# Substitutions in a nanobody against a polyketide cyclase

The target is a polyketide cyclase from Pseudomonadota.

Target sequence: MAKVEYSAVVDGGAERVWDVLKRFGKISQWHPAIPQSVIEDGQPDGLVGCIRRLTLQDGAILREQLLSIDAVNLQFSYRFVEAPLPVDNYVLTVRLIPLTGKDETVILWSATFDTREPDPAGQWTSTIESLIVGGHESLQVYLNQTATA

Starting nanobody, numbered sequentially rather than by an antibody scheme: QVQLVESGGGLVQPGGSLRLSCAASGFISRSYNRAWFRQAPGKEREGVSWLIGRGDITTYVDSVKDRFTISRHNANNTVYLQMNMLKPEDTAIYYCAAAWPFSLLYSRDKADYWGQGTQVTVSS

A model of the two together, with the target as the first chain:
């Protein structure tokens, strides 16, 4: 089992960051690598068990199922149902920690997964880290853009 | 918008060296995979070297292995291709490219951003 952990600050208060992230089916609004996102089967966005179907820029499909969402502790988790990566049992947990007295939030990103083949060079761990960090950076850009209105 | 700009091409004798640079004119996440491609006259564009993920895992097509080195300058996210022991068959327009991790892992000839290209000519 491989694990990737990444923690970093975004310039935005936790309630605002949560409002963006809790809209599970709206990731295409803030993530530039995901031009299309929809919740499958007309299910309510944010219902545990709902699946978001993501169309990536090259046409590949990523389907992710919401496993948990906790608005009190500002934490949610999801798994890959279908992904264009040779990994299995992928679960990502996202937790927000407000910084006291600041308009800033720490985001804790934690993923666990299995590689289908041995990965001695760490290619898939490095790829998953890059996806997580890139998502974090994309979120920061989006928060900056929407803060100026 | 992000634009990639290559520089460092030129005319060089066989056995010589050149260093290509790829600068970005806007923000590009360090999470993007970076790559060099080349296109010789009358041939299809082919991949040359890839810089995968934030761990900077490097790969090369066999014909340039041990002669070419891809690298990154961390401070400004500029990517380089050091080309040593150049041969006439390395003559081509060289393009730098960037792709979100899903793209370069499943299609080594696809990218989200392309540079305009820089000419490398190896001739005596």
């Amino acid at each position: 089992m491989a694990k990737v952990e990444y923690s970093a600050v975004v310039d935005g208060g936790a309630e605002r960051v949560w409002d963006v992230l809790k809209r599970f089916g709206k990731i295409s609004q803030w993530h530039p690598a995901i031009p299309q996102s929809v919740i499958e089967d007309g299910q309510p966005d944010g219902l545990v068990g709902c699946i978001r179907r993501l169309t990536l820029q090259d046409g590949a499909i990523l389907r992710e199922q919401l496993l948990s969402i906790d608005a009190v502790n500002l934490q949610f988790s999801y798994r890959f149902v279908e992904a264009p990566l040779p990994v299995d049992n992928y679960v990502l947990t996202v937790r927000l920690i407000p910084l006291t007295g600041k308009d800033e939030t720490v985001i804790l990103w934690s993923a666990t997964f299995d590689t289908r083949e041995p990965d001695p060079a760490g290619q898939w761990t490095s790829t998953i880290e890059s996806l997580i960090v890139g998502g974090h950076e994309s979120l920061q850009v989006y928060l900056n853009q929407t803060a100026t209105a | 918008q992000v634009q990639l700009v290559e520089s460092g091409g030129g005319l060089v004798q066989p056995g010589g060296s050149l260093r290509l640079s790829c600068a970005a004119s806007g923000f590009i996440s360090r999470s993007y995979n970076r790559a060099w491609f080349r296109q010789a006259p009358g041939k299809e564009r082919e991949g040359v070297s890839w810089l995968i993920g934030r761990g900077d895992i490097t790969t090369y097509v066999d014909s340039v292995k041990d002669r070419f080195t891809i690298s990154r300058h961390n401070a400004n996210n500029t990517v380089y291709l050091q080309m040593n022991m150049l041969k006439p068959e390395d003559t081509a327009i060289y393009y730098c490219a960037a792709a979100w991790p899903f793209s370069l892992l499943y299609s080594r000839d696809k990218a989200d951003y392309w540079g305009q290209g820089t000419q490398v000519t190896v001739s005596s």

All structures and binding effects here come from computation, not experiment.

## Round 1: Ser31→Asn

The starting design is our first reference. Its Ser31, in CDR1, hydrogen-bonds to the backbone of target Ser130 and Gly134. For the Asn variant, predicted binding strength shrinks sharply.

No reliable pose emerges. In this background, the larger amide may be unable to replace serine's close hydrogen bonds. Ser31 stays.

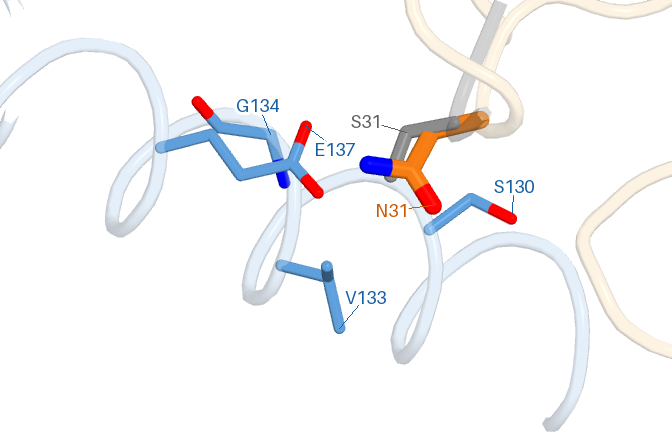
Ser31→Asn near target Ser130, Val133, Gly134 and Glu137, with the old side chain gray, the new one orange and target residues blue. Dashes in these pictures mark polar contacts in a single prediction; the text goes by what most predictions agree on, which may be fewer bonds.

## Round 2: Leu105→Met

Leu105, in CDR3, rests against target Trp124 and Thr127. Introduce Met and you get no real shift in predicted binding.

Methionine keeps both contacts and adds target Gln123, so one flexible hydrophobic side chain seems to serve about as well as the other. The reference stands.

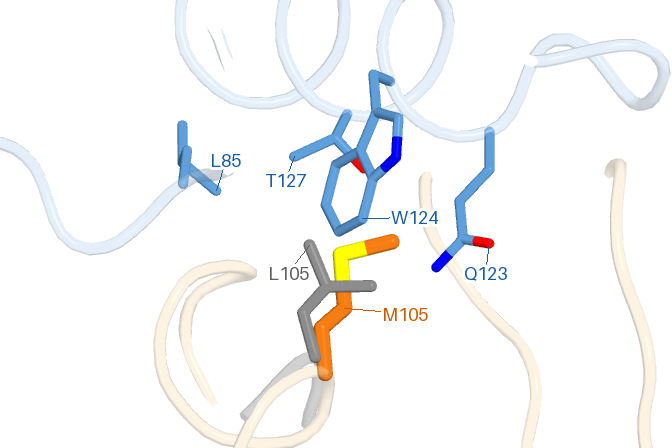
Leu105→Met beside target Gln123, Trp124 and Thr127.

## Round 3: Ser103→Asp

Ser103, in CDR3, only grazes target Asp58. The variant is predicted to bind more loosely than the reference and is dropped.

Its pose is uncertain, but repulsion between two neighboring carboxylates is a plausible cause.

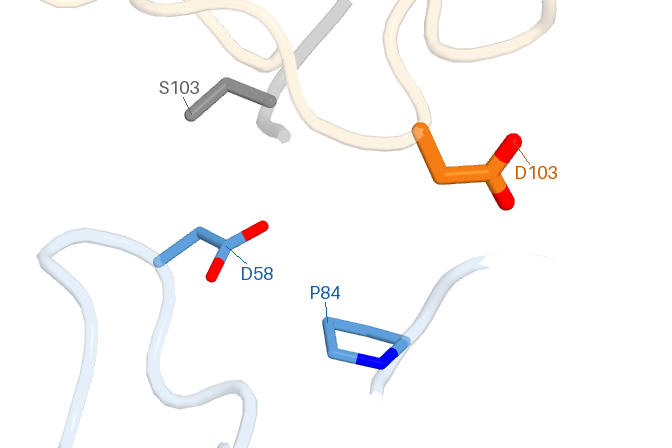
Ser103→Asp laid onto the earlier design's pose, near target Asp58 and Pro84.

## Round 4: Arg54→Ser

Arg54, in CDR2, lies against target Val133, and its backbone hydrogen-bonds to target Ser130. The substitution is expected to be highly detrimental to binding.

The complex cannot be modelled with confidence. Serine presumably lacks the reach to cover that valine, and it removes a positive charge near acidic target residues. Arg54 stays.

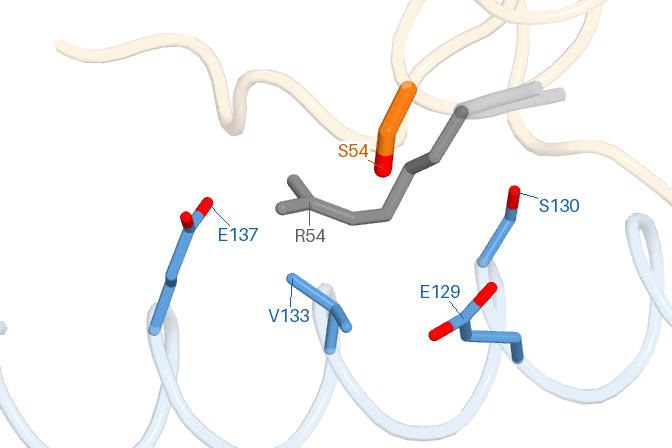
Arg54→Ser near target Glu129, Ser130, Val133 and Glu137.

## Round 5: Gly55→Arg

Gly55, in CDR2, makes only faint contact with target Ser126. For the Arg variant, computed binding strength grows, and it becomes the reference.

Arg55 meets target Thr125 and Ser126, hydrogen-bonds to the latter through its backbone, and forms a salt bridge with target Glu129. Binder Ile52 gains a backbone hydrogen bond to the same serine. The gain probably comes from covering unused surface with a complementary charge.

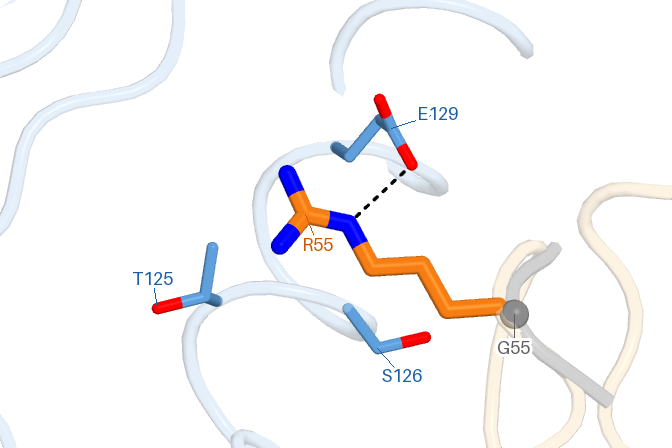
Gly55→Arg with target Thr125, Ser126 and Glu129.

## Round 6: Ser29→Glu

Ser29, in CDR1, hydrogen-bonds to target Glu137. Introduce Glu and you get a steep decline in predicted binding.

Two negative charges now sit close together, and binder Ser31 loses both hydrogen bonds to the target backbone. Repulsion likely disturbs the neighboring part of the loop. Ser29 stays.

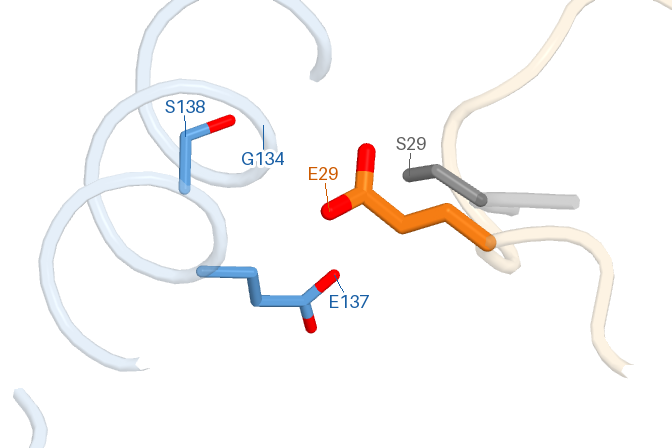
Ser29→Glu near target Gly134, Glu137 and Ser138.

## Round 7: Asp112→Asn

Asp112, in CDR3, scarcely reaches target Gln57. The variant's modelled binding is on par with the reference, which is retained.

Asn112 does hydrogen-bond to that glutamine. Such a bond may gain little because it replaces bonds to water.

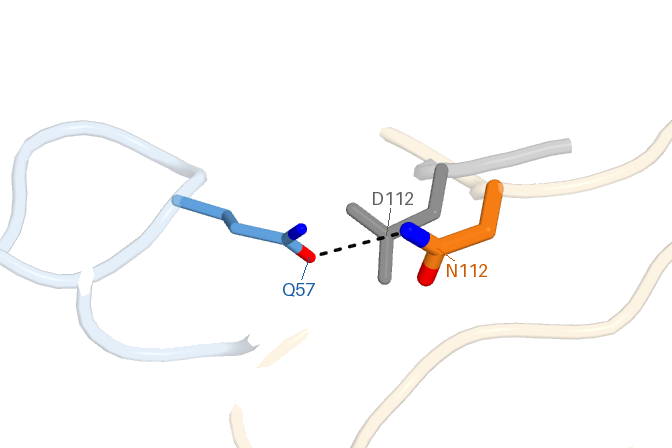
Asp112→Asn beside target Gln57.

## Round 8: Ser103→Gly

In the current reference, binder Ser103 hydrogen-bonds to target Asp58. The substitution is predicted to be beneficial, and it joins Arg55 in a new reference.

Glycine only brushes that aspartate, but the surroundings adjust. Binder Trp100 gains a backbone hydrogen bond to target Gln57 while leaving target Leu131, and binder Arg54 trades a salt bridge with target Glu137 for packing against target Glu129. Glycine's backbone freedom may let CDR3 settle more favorably.

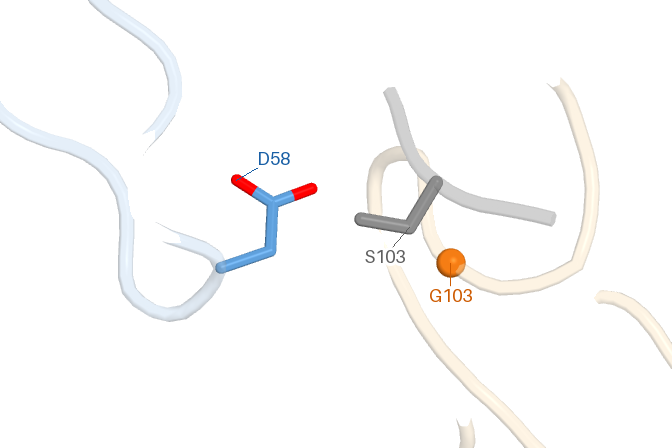
Ser103→Gly beside target Asp58.

## Round 9: Ser29→Thr

Binder Ser29 still hydrogen-bonds to target Glu137. For the Thr variant, predicted binding strength persists, and the reference is unchanged.

Threonine keeps the bond and adds packing against the glutamate. Unlike Glu, it preserves a neutral hydroxyl, which probably explains why it is tolerated.

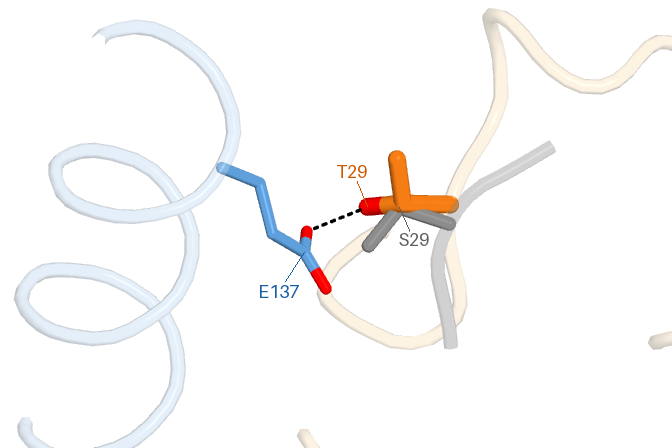
Ser29→Thr beside target Glu137.

## Round 10: Arg54→Lys + Phe102→Met + Gly103→Pro

Binder Arg54 contacts target Ser126, Glu129, Ser130 and Val133. In CDR3, Phe102 sits among target Leu56, Pro84, Leu85 and Leu131, while Gly103 skims target Asp58. The variant is predicted to bind far more loosely and is discarded.

There is no dependable pose to inspect. Losing the aromatic ring, stiffening the loop or removing the guanidinium group could each contribute, and we cannot separate them.

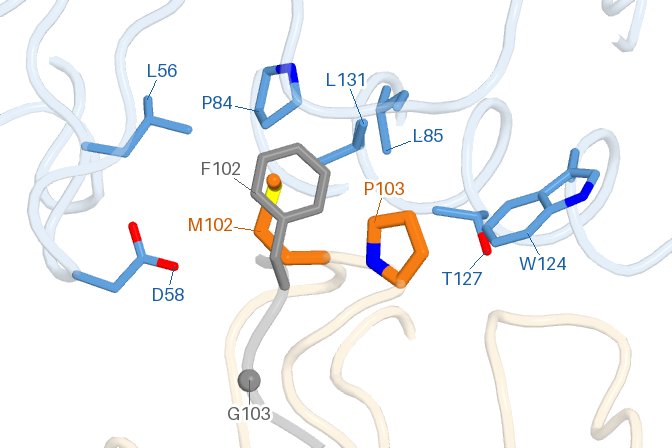
Phe102→Met + Gly103→Pro near target Leu56, Asp58, Pro84, Leu85 and Leu131.

## Round 11: Asp56→Glu

Asp56, in CDR2, has only marginal contact with target Ser126. The substitution is expected to be detrimental to binding and is not kept.

Glu56 finds no lasting partner. Binder Arg54 loses its backbone bond to target Ser126 and its packing against target Glu129, pairing with target Glu137 instead. The cost may therefore be indirect, through the shape of CDR2.

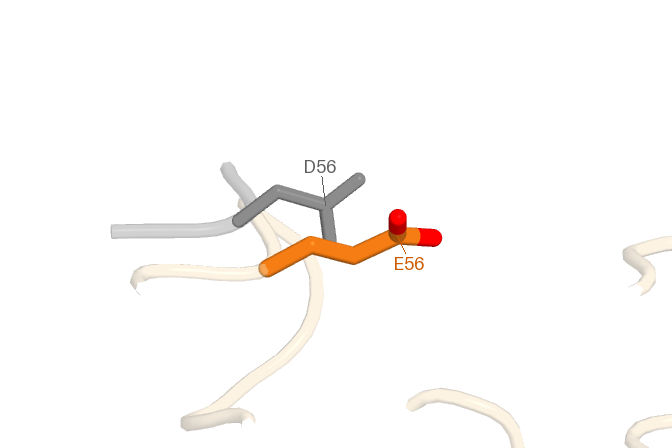
Asp56→Glu, with no target residue close enough to draw.

## Round 12: Arg55→His + Pro101→Tyr + Tyr106→Val

Binder Arg55 forms the salt bridge with target Glu129. In CDR3, Pro101 touches target Ala33 and Leu131, and Tyr106 touches target Pro84 and Trp124. For this variant, computed binding strength shrinks greatly, so the reference stands.

Binder Tyr101 reaches target Leu56, Pro84, Leu85 and Leu131, but Val106 holds no steady contact and His55 offers only a hydrogen bond to target Glu129. These losses plausibly outweigh the new packing, though no single substitution can be blamed.

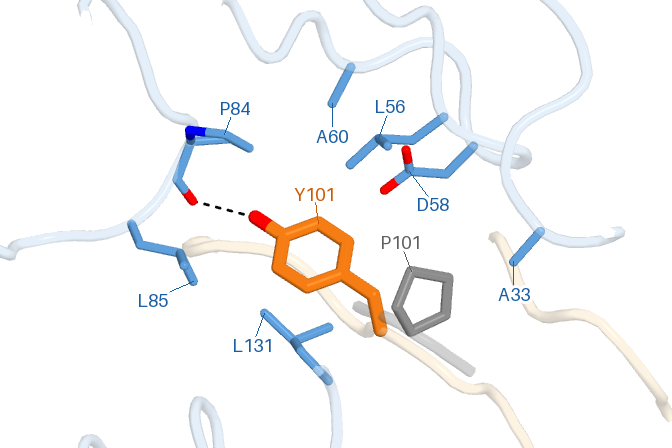
Pro101→Tyr among target Ala33, Leu56, Pro84, Leu85 and Leu131.

## Round 13: Ser31→Asn + Gly53→Ala + Leu105→Ser

Binder Ser31 hydrogen-bonds to target Ser130 and Gly134, binder Gly53 grazes target Ser126 and Ser130, and binder Leu105 leans on target Trp124. Introduce all three substitutions and you get a large decline in predicted binding. None is kept.

Asn31 hydrogen-bonds to target Glu137, the Ala53 backbone bonds to both target serines, and Ser105 still meets the tryptophan. However, binder Ser29 loses its bond to that glutamate, and binder Ile52 and Ile57 lose contacts with target Ser126. The added methyl may displace CDR2, but its effect is not isolated.

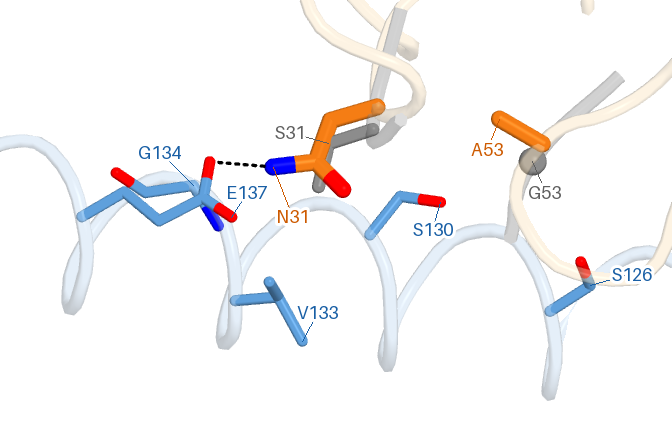
Ser31→Asn + Gly53→Ala near target Ser126, Ser130, Val133 and Glu137.

## Round 14: Asp56→Thr

Binder Asp56 again starts at the fringe of target Ser126. The variant is modelled as binding much more loosely than the reference, so Asp56 stays.

No trustworthy pose results, and direct contacts do not explain the loss. Taken with the Glu variant, it suggests that aspartate supports the loop's conformation.

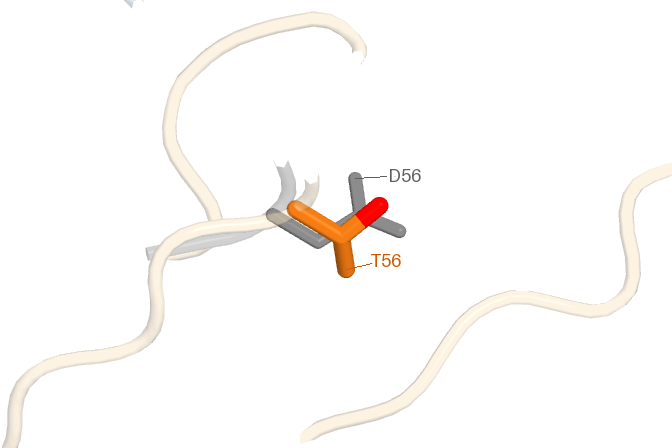
Asp56→Thr, with no target residue within drawing range.

## Round 15: Ser31→Asn + Tyr32→Phe + Leu105→Gly

Binder Ser31 bonds to target Ser130 and Gly134, its neighbor Tyr32 has no stable target contact, and binder Leu105 rests on target Trp124. The combination is predicted to be beneficial and becomes the reference.

Asn31 packs against target Ser130 and Val133 and takes over the hydrogen bond to target Glu137 from binder Ser29. Phe32 has no steady partner, and Gly105 hardly reaches the tryptophan. Binder Arg55, Pro101 and Tyr106 gain packing, although Tyr106 loses its bond to the backbone of target Pro84. Since Asn31 fares poorly in rounds 1 and 13, its effect appears to depend on context, and the credit belongs to the combination.

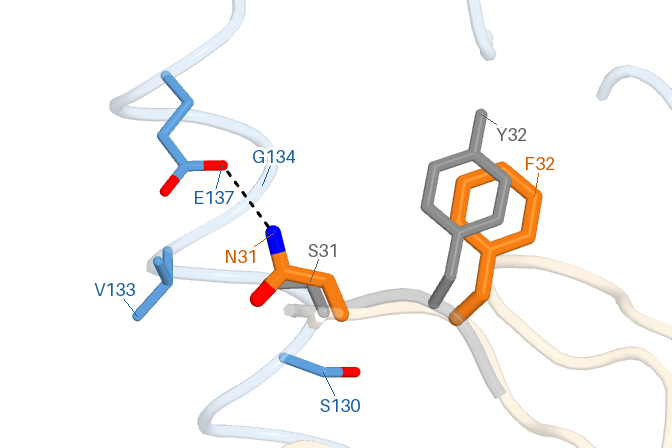
Ser31→Asn + Tyr32→Phe near target Ser130, Val133, Gly134 and Glu137.

## The resulting design

The best design carries Ser31→Asn + Tyr32→Phe + Gly55→Arg + Ser103→Gly + Leu105→Gly. It is predicted to bind far better than the start, with a confidently modelled interface.

Final sequence: QVQLVESGGGLVQPGGSLRLSCAASGFISRNFNRAWFRQAPGKEREGVSWLIGRRDITTYVDSVKDRFTISRHNANNTVYLQMNMLKPEDTAIYYCAAAWPFGLGYSRDKADYWGQGTQVTVSS

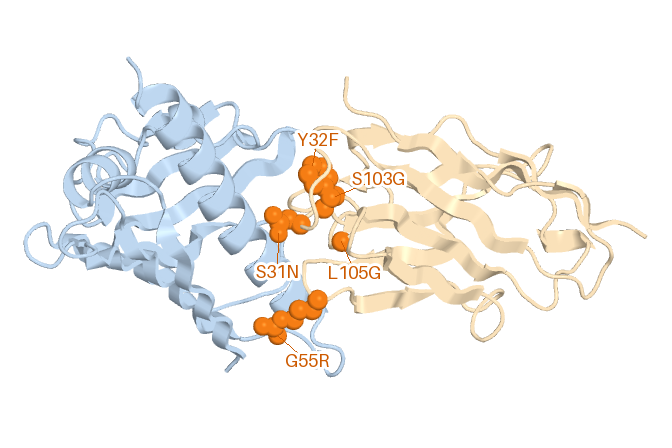
The final complex, with the target pale blue, the binder pale orange and side chains that differ from the start as orange spheres.

## What this target wants

The predictions favor hydrophobic rings in CDR3. Trp100 covers target His31, Ala33 and Gly134, while Pro101, Phe102 and Tyr106 share the patch around target Leu56, Pro84, Leu85 and Leu131. In CDR2, they favor long, positive side chains, Arg54 and Arg55, along the target helix bearing Ser126 and Glu129, supported by Ile52 and Ile57.

They also favor glycine at binder position 103 and keeping Asp56, although both make little contact. Asn31 is favored only in the company of Phe32 and Gly105. The changes to avoid are acidic side chains facing target Glu137 or Asp58, shortening binder Arg54, and combinations that remove the rings of binder Phe102 or Tyr106.